# Tuning a minibinder against a Mesorhizobium LprI-domain protein

The target is the lysozyme inhibitor LprI N-terminal domain-containing protein from Mesorhizobium.

Target sequence: MIRFWTKVMAAAFVALLPTQKAISGGSDDVRANCADDWPNNYQMQEFCIQQQQGAAATVSRYISQPLAGAEKDVMLQCANDWQLQRGYNWQMVLFCFEQQNAARKRLGK

Starting binder: DKKIKNLILKIQYLIKQARKLIKKIEERASEKLSEEVKRIESEVEKIKKKVEDIIEQGDYDEEIFEDYIEELKDFLEELLSIWQEVKKQ

Every structure here, and every gain, loss or neutral effect, is a computational estimate rather than a measurement.

## 1. Y13A

For Y13A, the predicted outcome is a large loss of affinity. On the binder's first helix, Y13 lies against target Q91, M92 and F95 and hydrogen-bonds to Q91. Alanine removes both ring and hydroxyl, and no reliable binding mode emerges. The starting binder remains the working design.

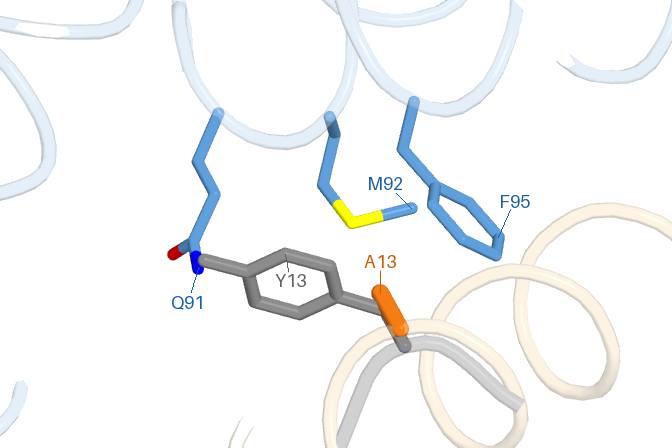
Y13A beside target Q91, M92 and F95, with the old side chain gray, the new one orange and target residues blue. These views use one predicted model apiece and draw its polar contacts as dashes; some don't hold up in repeat predictions, and the text doesn't count them.

## 2. Q12M and E77G

With Q12M and E77G, the binder is predicted to grip the target less well. Originally, binder Q12 rests on target F95, while E77, on the third helix, meets target W38 and M44 and hydrogen-bonds to N41. The variant docks differently, with M12 against W38 and M44 and the G77 backbone bonding to target Q99. Neither edit can be blamed individually, and both are dropped.

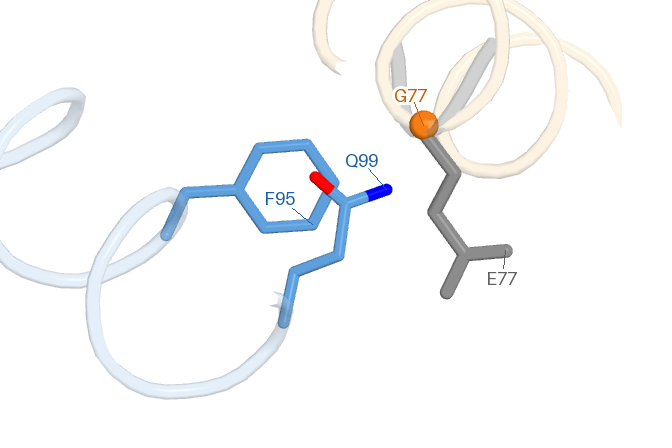
E77G near target F95 and Q99, with the old binder laid onto the new pose.

## 3. Q17H

In the Q17H variant, modelled binding is greatly diminished. Binder Q17, on the first helix, hydrogen-bonds to target Q51; with histidine there, the binder has no dependable placement. A rigid ring may fit poorly where a flexible amide sits, so glutamine stays.

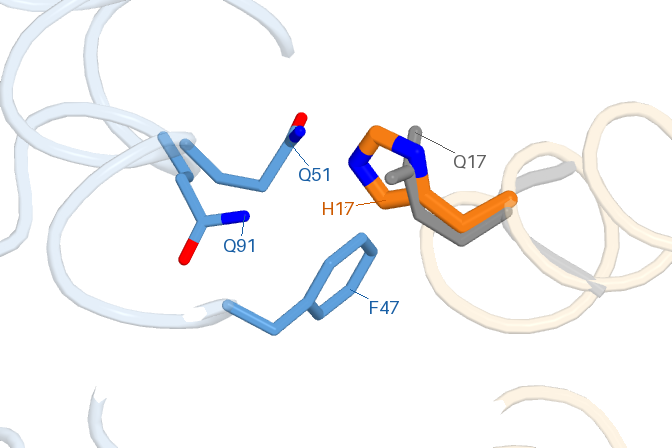
Q17H near target F47, Q51 and Q91, with the variant laid onto the earlier pose.

## 4. L21D and E77D

L21D with E77D is expected to bind much more loosely than the working design. Binder L21 only grazes target F47, while E77 engages W38, N41 and M44. The binder adopts another orientation, in which neither aspartate keeps a stable contact. Short, charged side chains may suit this largely nonpolar surface badly, but the effects cannot be separated. Both are discarded.

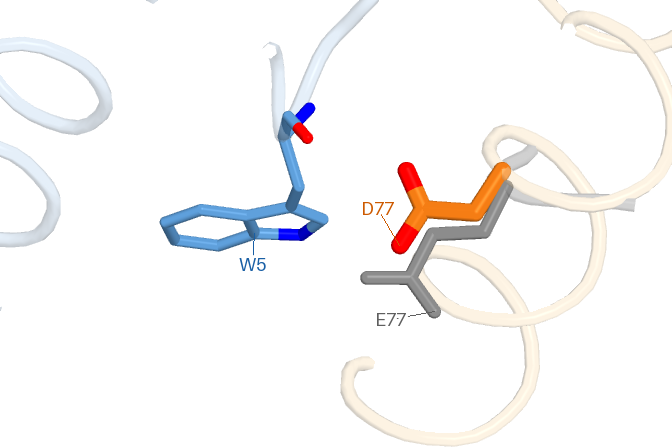
E77D near target W5, with the old binder laid onto the new pose.

## 5. K2A and Q17H

For K2A with Q17H, the prediction is a steep fall in affinity. Alanine removes binder K2's salt bridge to target D81, histidine replaces the glutamine that bonds to Q51, and the complex cannot be placed with confidence. Since Q17H does this alone, the variant says little about K2. Neither edit is kept.

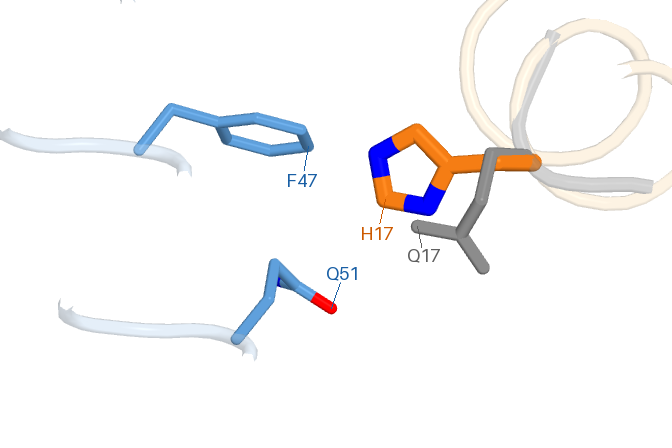
Q17H near target F47 and Q51, with the variant laid onto the earlier pose.

## 6. L9V

With L9V, the computed grip on the target is far weaker. Binder L9, on the first helix, nestles among target W82, M92, F95 and C96, and the valine variant finds no convincing pose. Valine is still hydrophobic, but it is shorter and branches next to the backbone, so it probably cannot fill this patch. Leucine is retained.

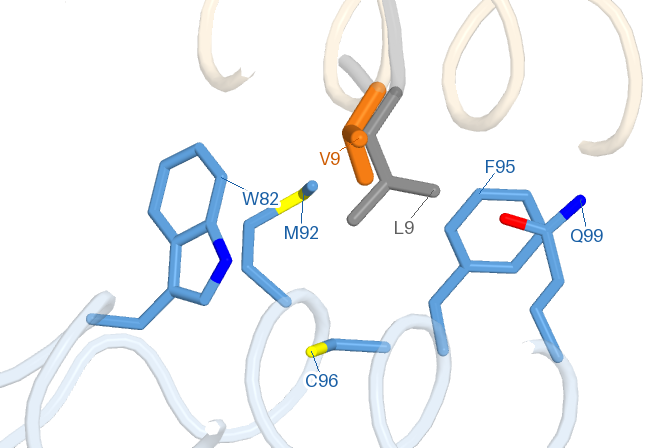
L9V among target W82, M92, F95, C96 and Q99.

## 7. K5Q and L9I

In the variant carrying K5Q and L9I, predicted binding drops sharply. Binder K5 only brushes target Q77, whereas L9 fills the hydrophobic patch, and after the edits the docking is uncertain. Isoleucine matches leucine in size but branches like valine, which suggests that shape matters, although K5Q may contribute. The working design is unchanged.

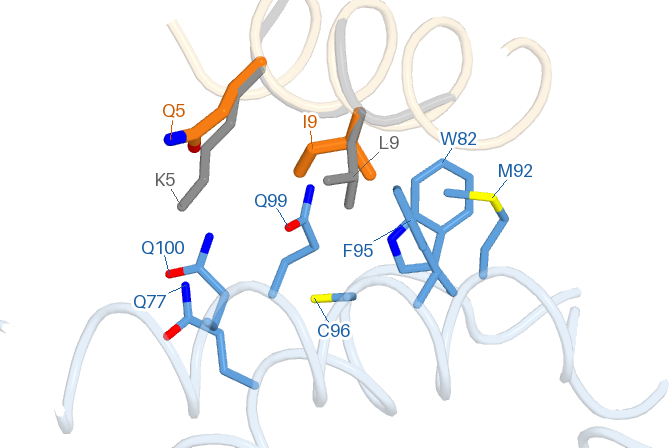
L9I and K5Q near target Q77, W82, M92, F95 and C96, with the variant laid onto the earlier pose.

## 8. Y13D

Y13D is likely, by computation, to bind far more loosely. As with alanine, the binder loses the ring that covers target Q91, M92 and F95, and no trustworthy pose results. Aspartate can accept hydrogen bonds, but it offers no flat face to methionine and phenylalanine, and burying its charge would be costly. It is set aside.

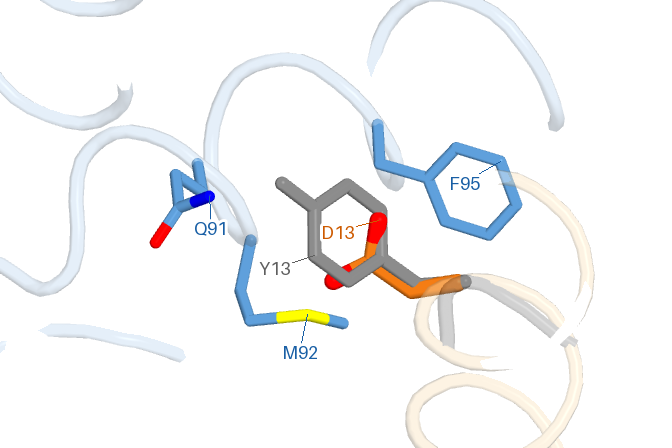
Y13D beside target Q91, M92 and F95, with the variant laid onto the earlier pose.

## 9. K5R

For K5R, the predicted outcome is a gain of affinity. Near the start of the first helix, binder K5 makes only glancing contact with target Q77, whereas arginine forms a salt bridge with target D81. The charge is the same, so the benefit probably comes from arginine's longer reach and broad guanidinium group. K5R joins the working design.

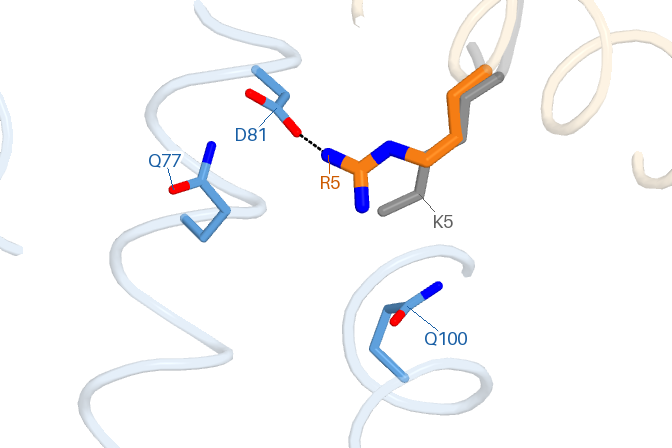
K5R near target Q77, D81 and Q100.

## 10. L9W

With L9W, the binder is modelled to hold the target much less well. The pose shifts, and tryptophan keeps none of leucine's contacts with target W82, M92, F95 and C96. The patch appears to have an upper size limit, which a rigid double ring exceeds. The edit is not adopted.

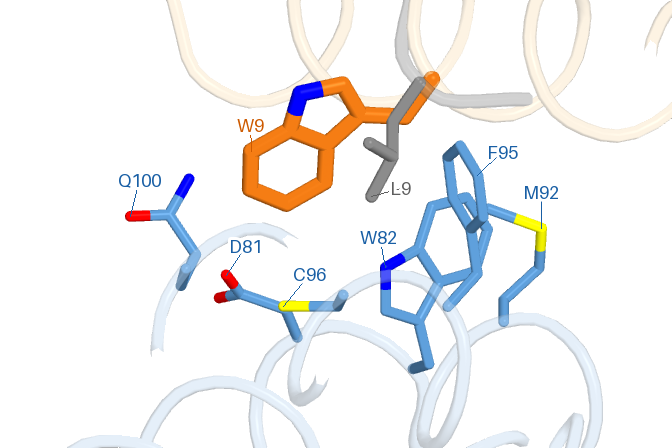
L9W near target D81, W82, M92, F95, C96 and Q100.

## 11. Q17A

In the Q17A variant, computed binding is strongly reduced. In the current working design, binder Q17 only skims target F47 and Q51. Alanine makes no lasting contact, and binder K2 no longer nestles against target D81. These small changes do not explain so large a loss. Glutamine is kept.

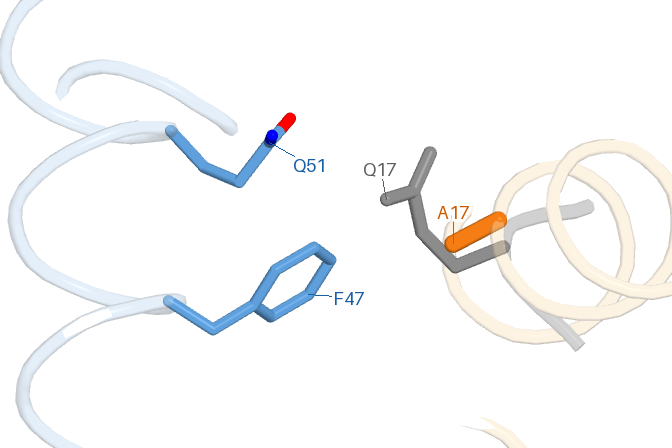
Q17A near target F47 and Q51.

## 12. L80V

L80V is predicted to bind more tightly than the working design. On the binder's third helix, valine touches target Q43, M44 and F47, just as leucine does. The difference lies nearby: binder L76 now settles against M44 and F47, and binder Q84 against Q43. The smaller side chain plausibly lets the helix sit closer. L80V is carried forward alongside K5R.

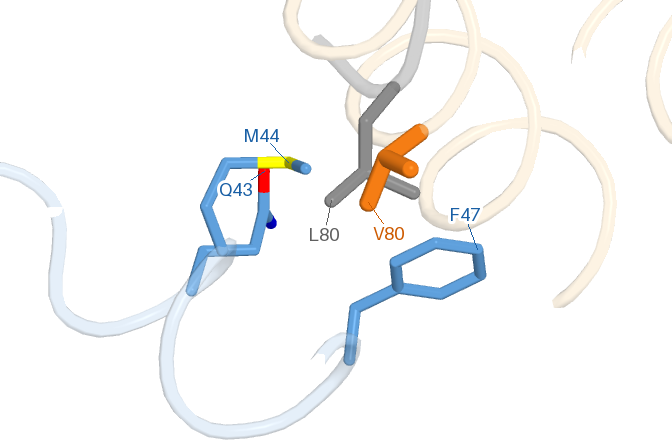
L80V against target Q43, M44 and F47.

## 13. N6Q

For N6Q, the prediction is essentially no change in affinity. Like asparagine, the longer glutamine leans on target W82, and it adds a hydrogen bond to the backbone of target D81. However, the neighboring binder R5 loses its salt bridge to D81, so the two changes may cancel. N6 stays.

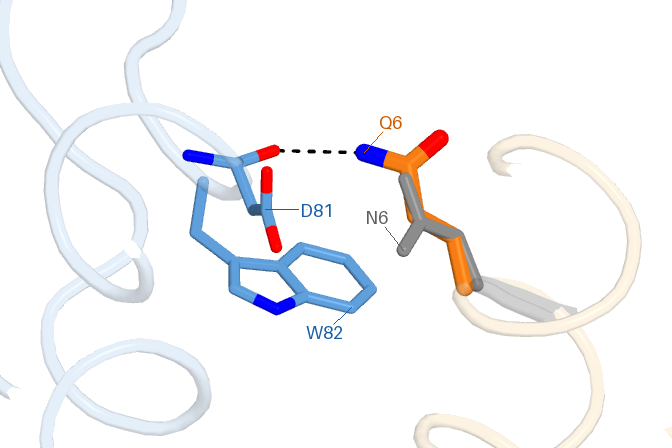
N6Q beside target D81 and W82.

## 14. L9A and K73A

With L9A and K73A, the expected grip is far poorer. The edits strip binder L9 from the hydrophobic patch and K73, on the third helix, from target W38. The binder lands in a different pose, with A9 on target F47 and A73 just grazing F95. Given the result for valine, shortening position 9 could be enough, but K73A is not tested alone. Both are dropped.

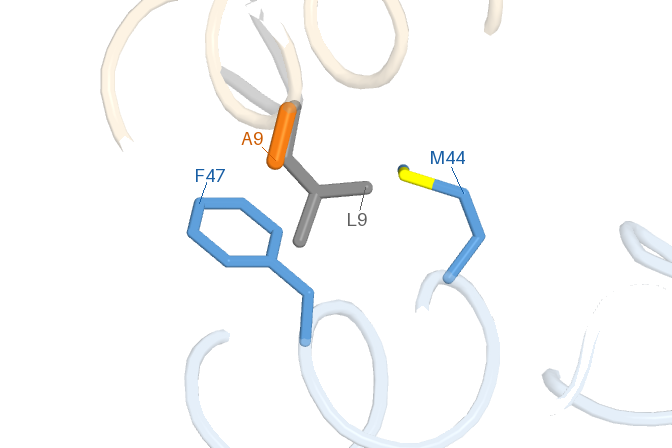
L9A near target M44 and F47, with the old binder laid onto the new pose.

## 15. L9M and Y13H

In the variant with L9M and Y13H, modelled binding is enhanced. Binder M9 keeps leucine's contacts with target W82, M92, F95 and C96. H13 still covers target Q91, M92 and F95, though without tyrosine's hydrogen bond, and binder Q17 loses its bond to target Q51.

Flexible, unbranched methionine may mold to the patch, while histidine preserves the flat ring that alanine and aspartate lack. Neither lost hydrogen bond seems essential. The contacts do not reveal the source of the gain, and neither edit can be credited alone. Both enter the working design.

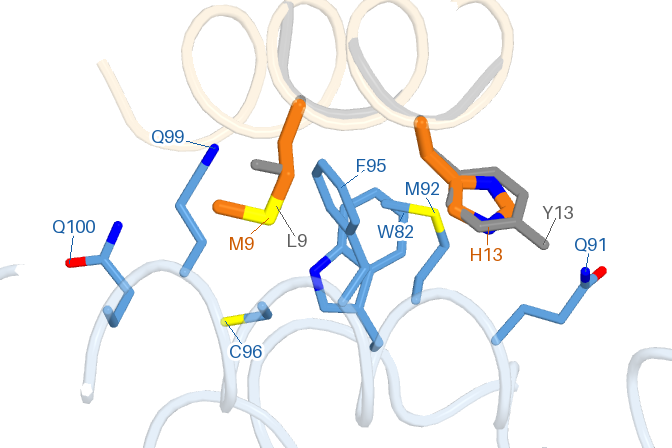
L9M and Y13H against target W82, Q91, M92, F95 and C96.

## 16. N6K

N6K is computed to be about level with the working design. Lysine keeps the contact with target W82 and hydrogen-bonds to the D81 backbone, while binder R5 loses its salt bridge. This repeats the trade seen with glutamine, suggesting that longer side chains at position 6 compete with R5 around D81. The edit is left out.

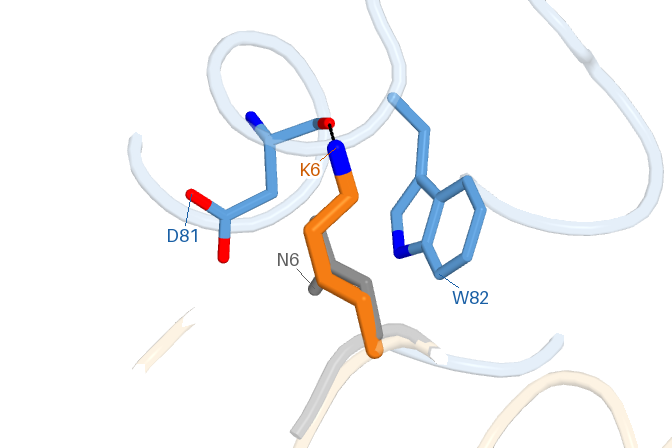
N6K beside target D81 and W82.

## 17. E77S

For E77S, predicted affinity is about the same. In the working design, binder E77 lies against target W38 and M44. Serine keeps M44, gives up W38 and hydrogen-bonds to target N41, while binder Q84 loses touch with target Q43. The new bond may offset the lost packing, and the negative charge appears dispensable. E77 remains.

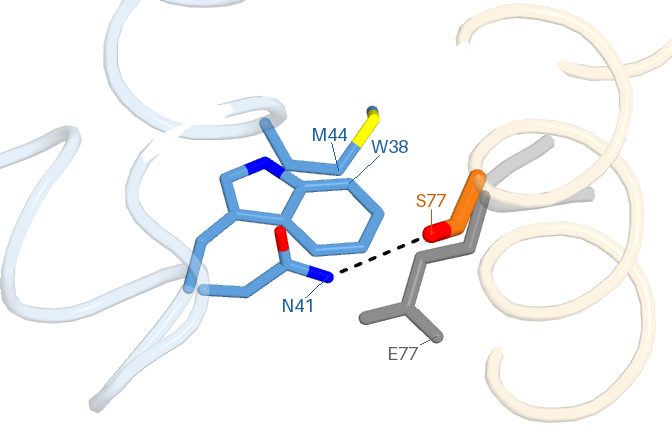
E77S near target W38, N41 and M44.

## 18. N6K and L76I

With N6K and L76I, the binder is expected to grip about as well as before. Binder K6 again bonds to the target D81 backbone as R5's salt bridge disappears. I76 reaches target M44 and F47 only marginally compared with leucine, and binder K73 loses a hydrogen bond to the target D37 backbone. Binder Q17 gains contact with F47, perhaps compensating. Since N6K alone is neutral, L76I seems tolerated, but neither is adopted.

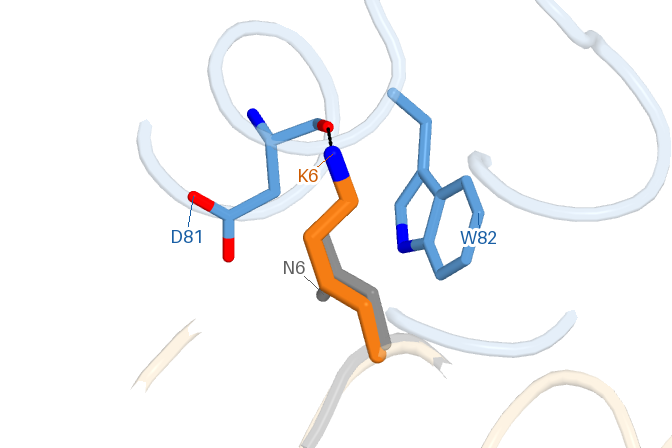
N6K next to target D81 and W82.

## 19. K38A

In the K38A variant, modelled binding is preserved. Position 38 lies on the binder's second helix, and neither lysine nor alanine makes a steady contact with the target, which probably explains the indifference. The working design stands.

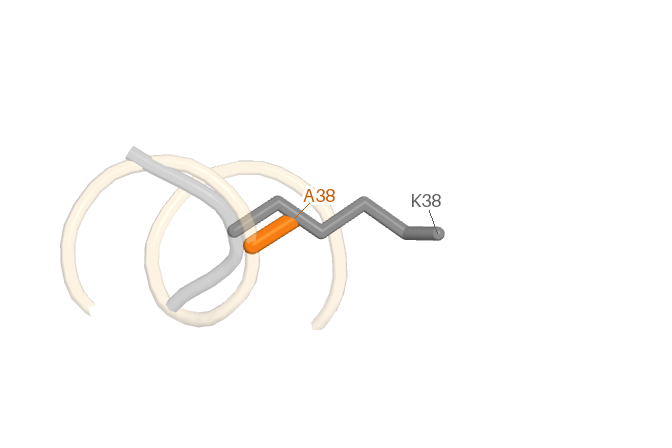
K38A, with no target residue close enough to be drawn.

## The best design

The best design carries K5R, L9M, Y13H and L80V. It has a confidently modelled interface and is predicted to bind far better than the starting binder.

Final sequence: DKKIRNLIMKIQHLIKQARKLIKKIEERASEKLSEEVKRIESEVEKIKKKVEDIIEQGDYDEEIFEDYIEELKDFLEELVSIWQEVKKQ

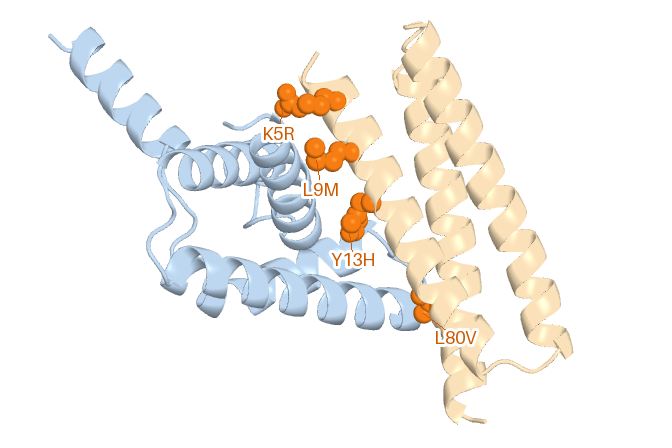
The whole final complex, with the target pale blue, the binder pale orange and side chains that differ from the start as orange spheres.

## What this target wants

The predictions favor a first helix anchored at binder positions 9 and 13. Position 9 suits leucine or methionine against target W82, M92, F95 and C96, while shorter, beta-branched or much bulkier residues fare badly. Position 13 appears to need a flat ring over target Q91, M92 and F95: tyrosine, or histidine as tested with M9, rather than alanine or aspartate.

At the edge, they favor arginine at binder position 5, joining K2 at target D81. Lengthening position 6 brings no net benefit. Glutamine is best left at position 17, since histidine and alanine both carry large predicted losses that the contacts do not fully explain.

On the third helix, they favor compact valine at position 80, with L76 and Q84 helping to cover target Q43, M44 and F47. Position 77 accepts glutamate or serine. Glycine and aspartate there, each tested only with another edit, accompany a changed pose and weaker predicted binding. Overall, the models favor side chains shaped to fit the two hydrophobic patches over simply adding bulk or hydrogen bonds.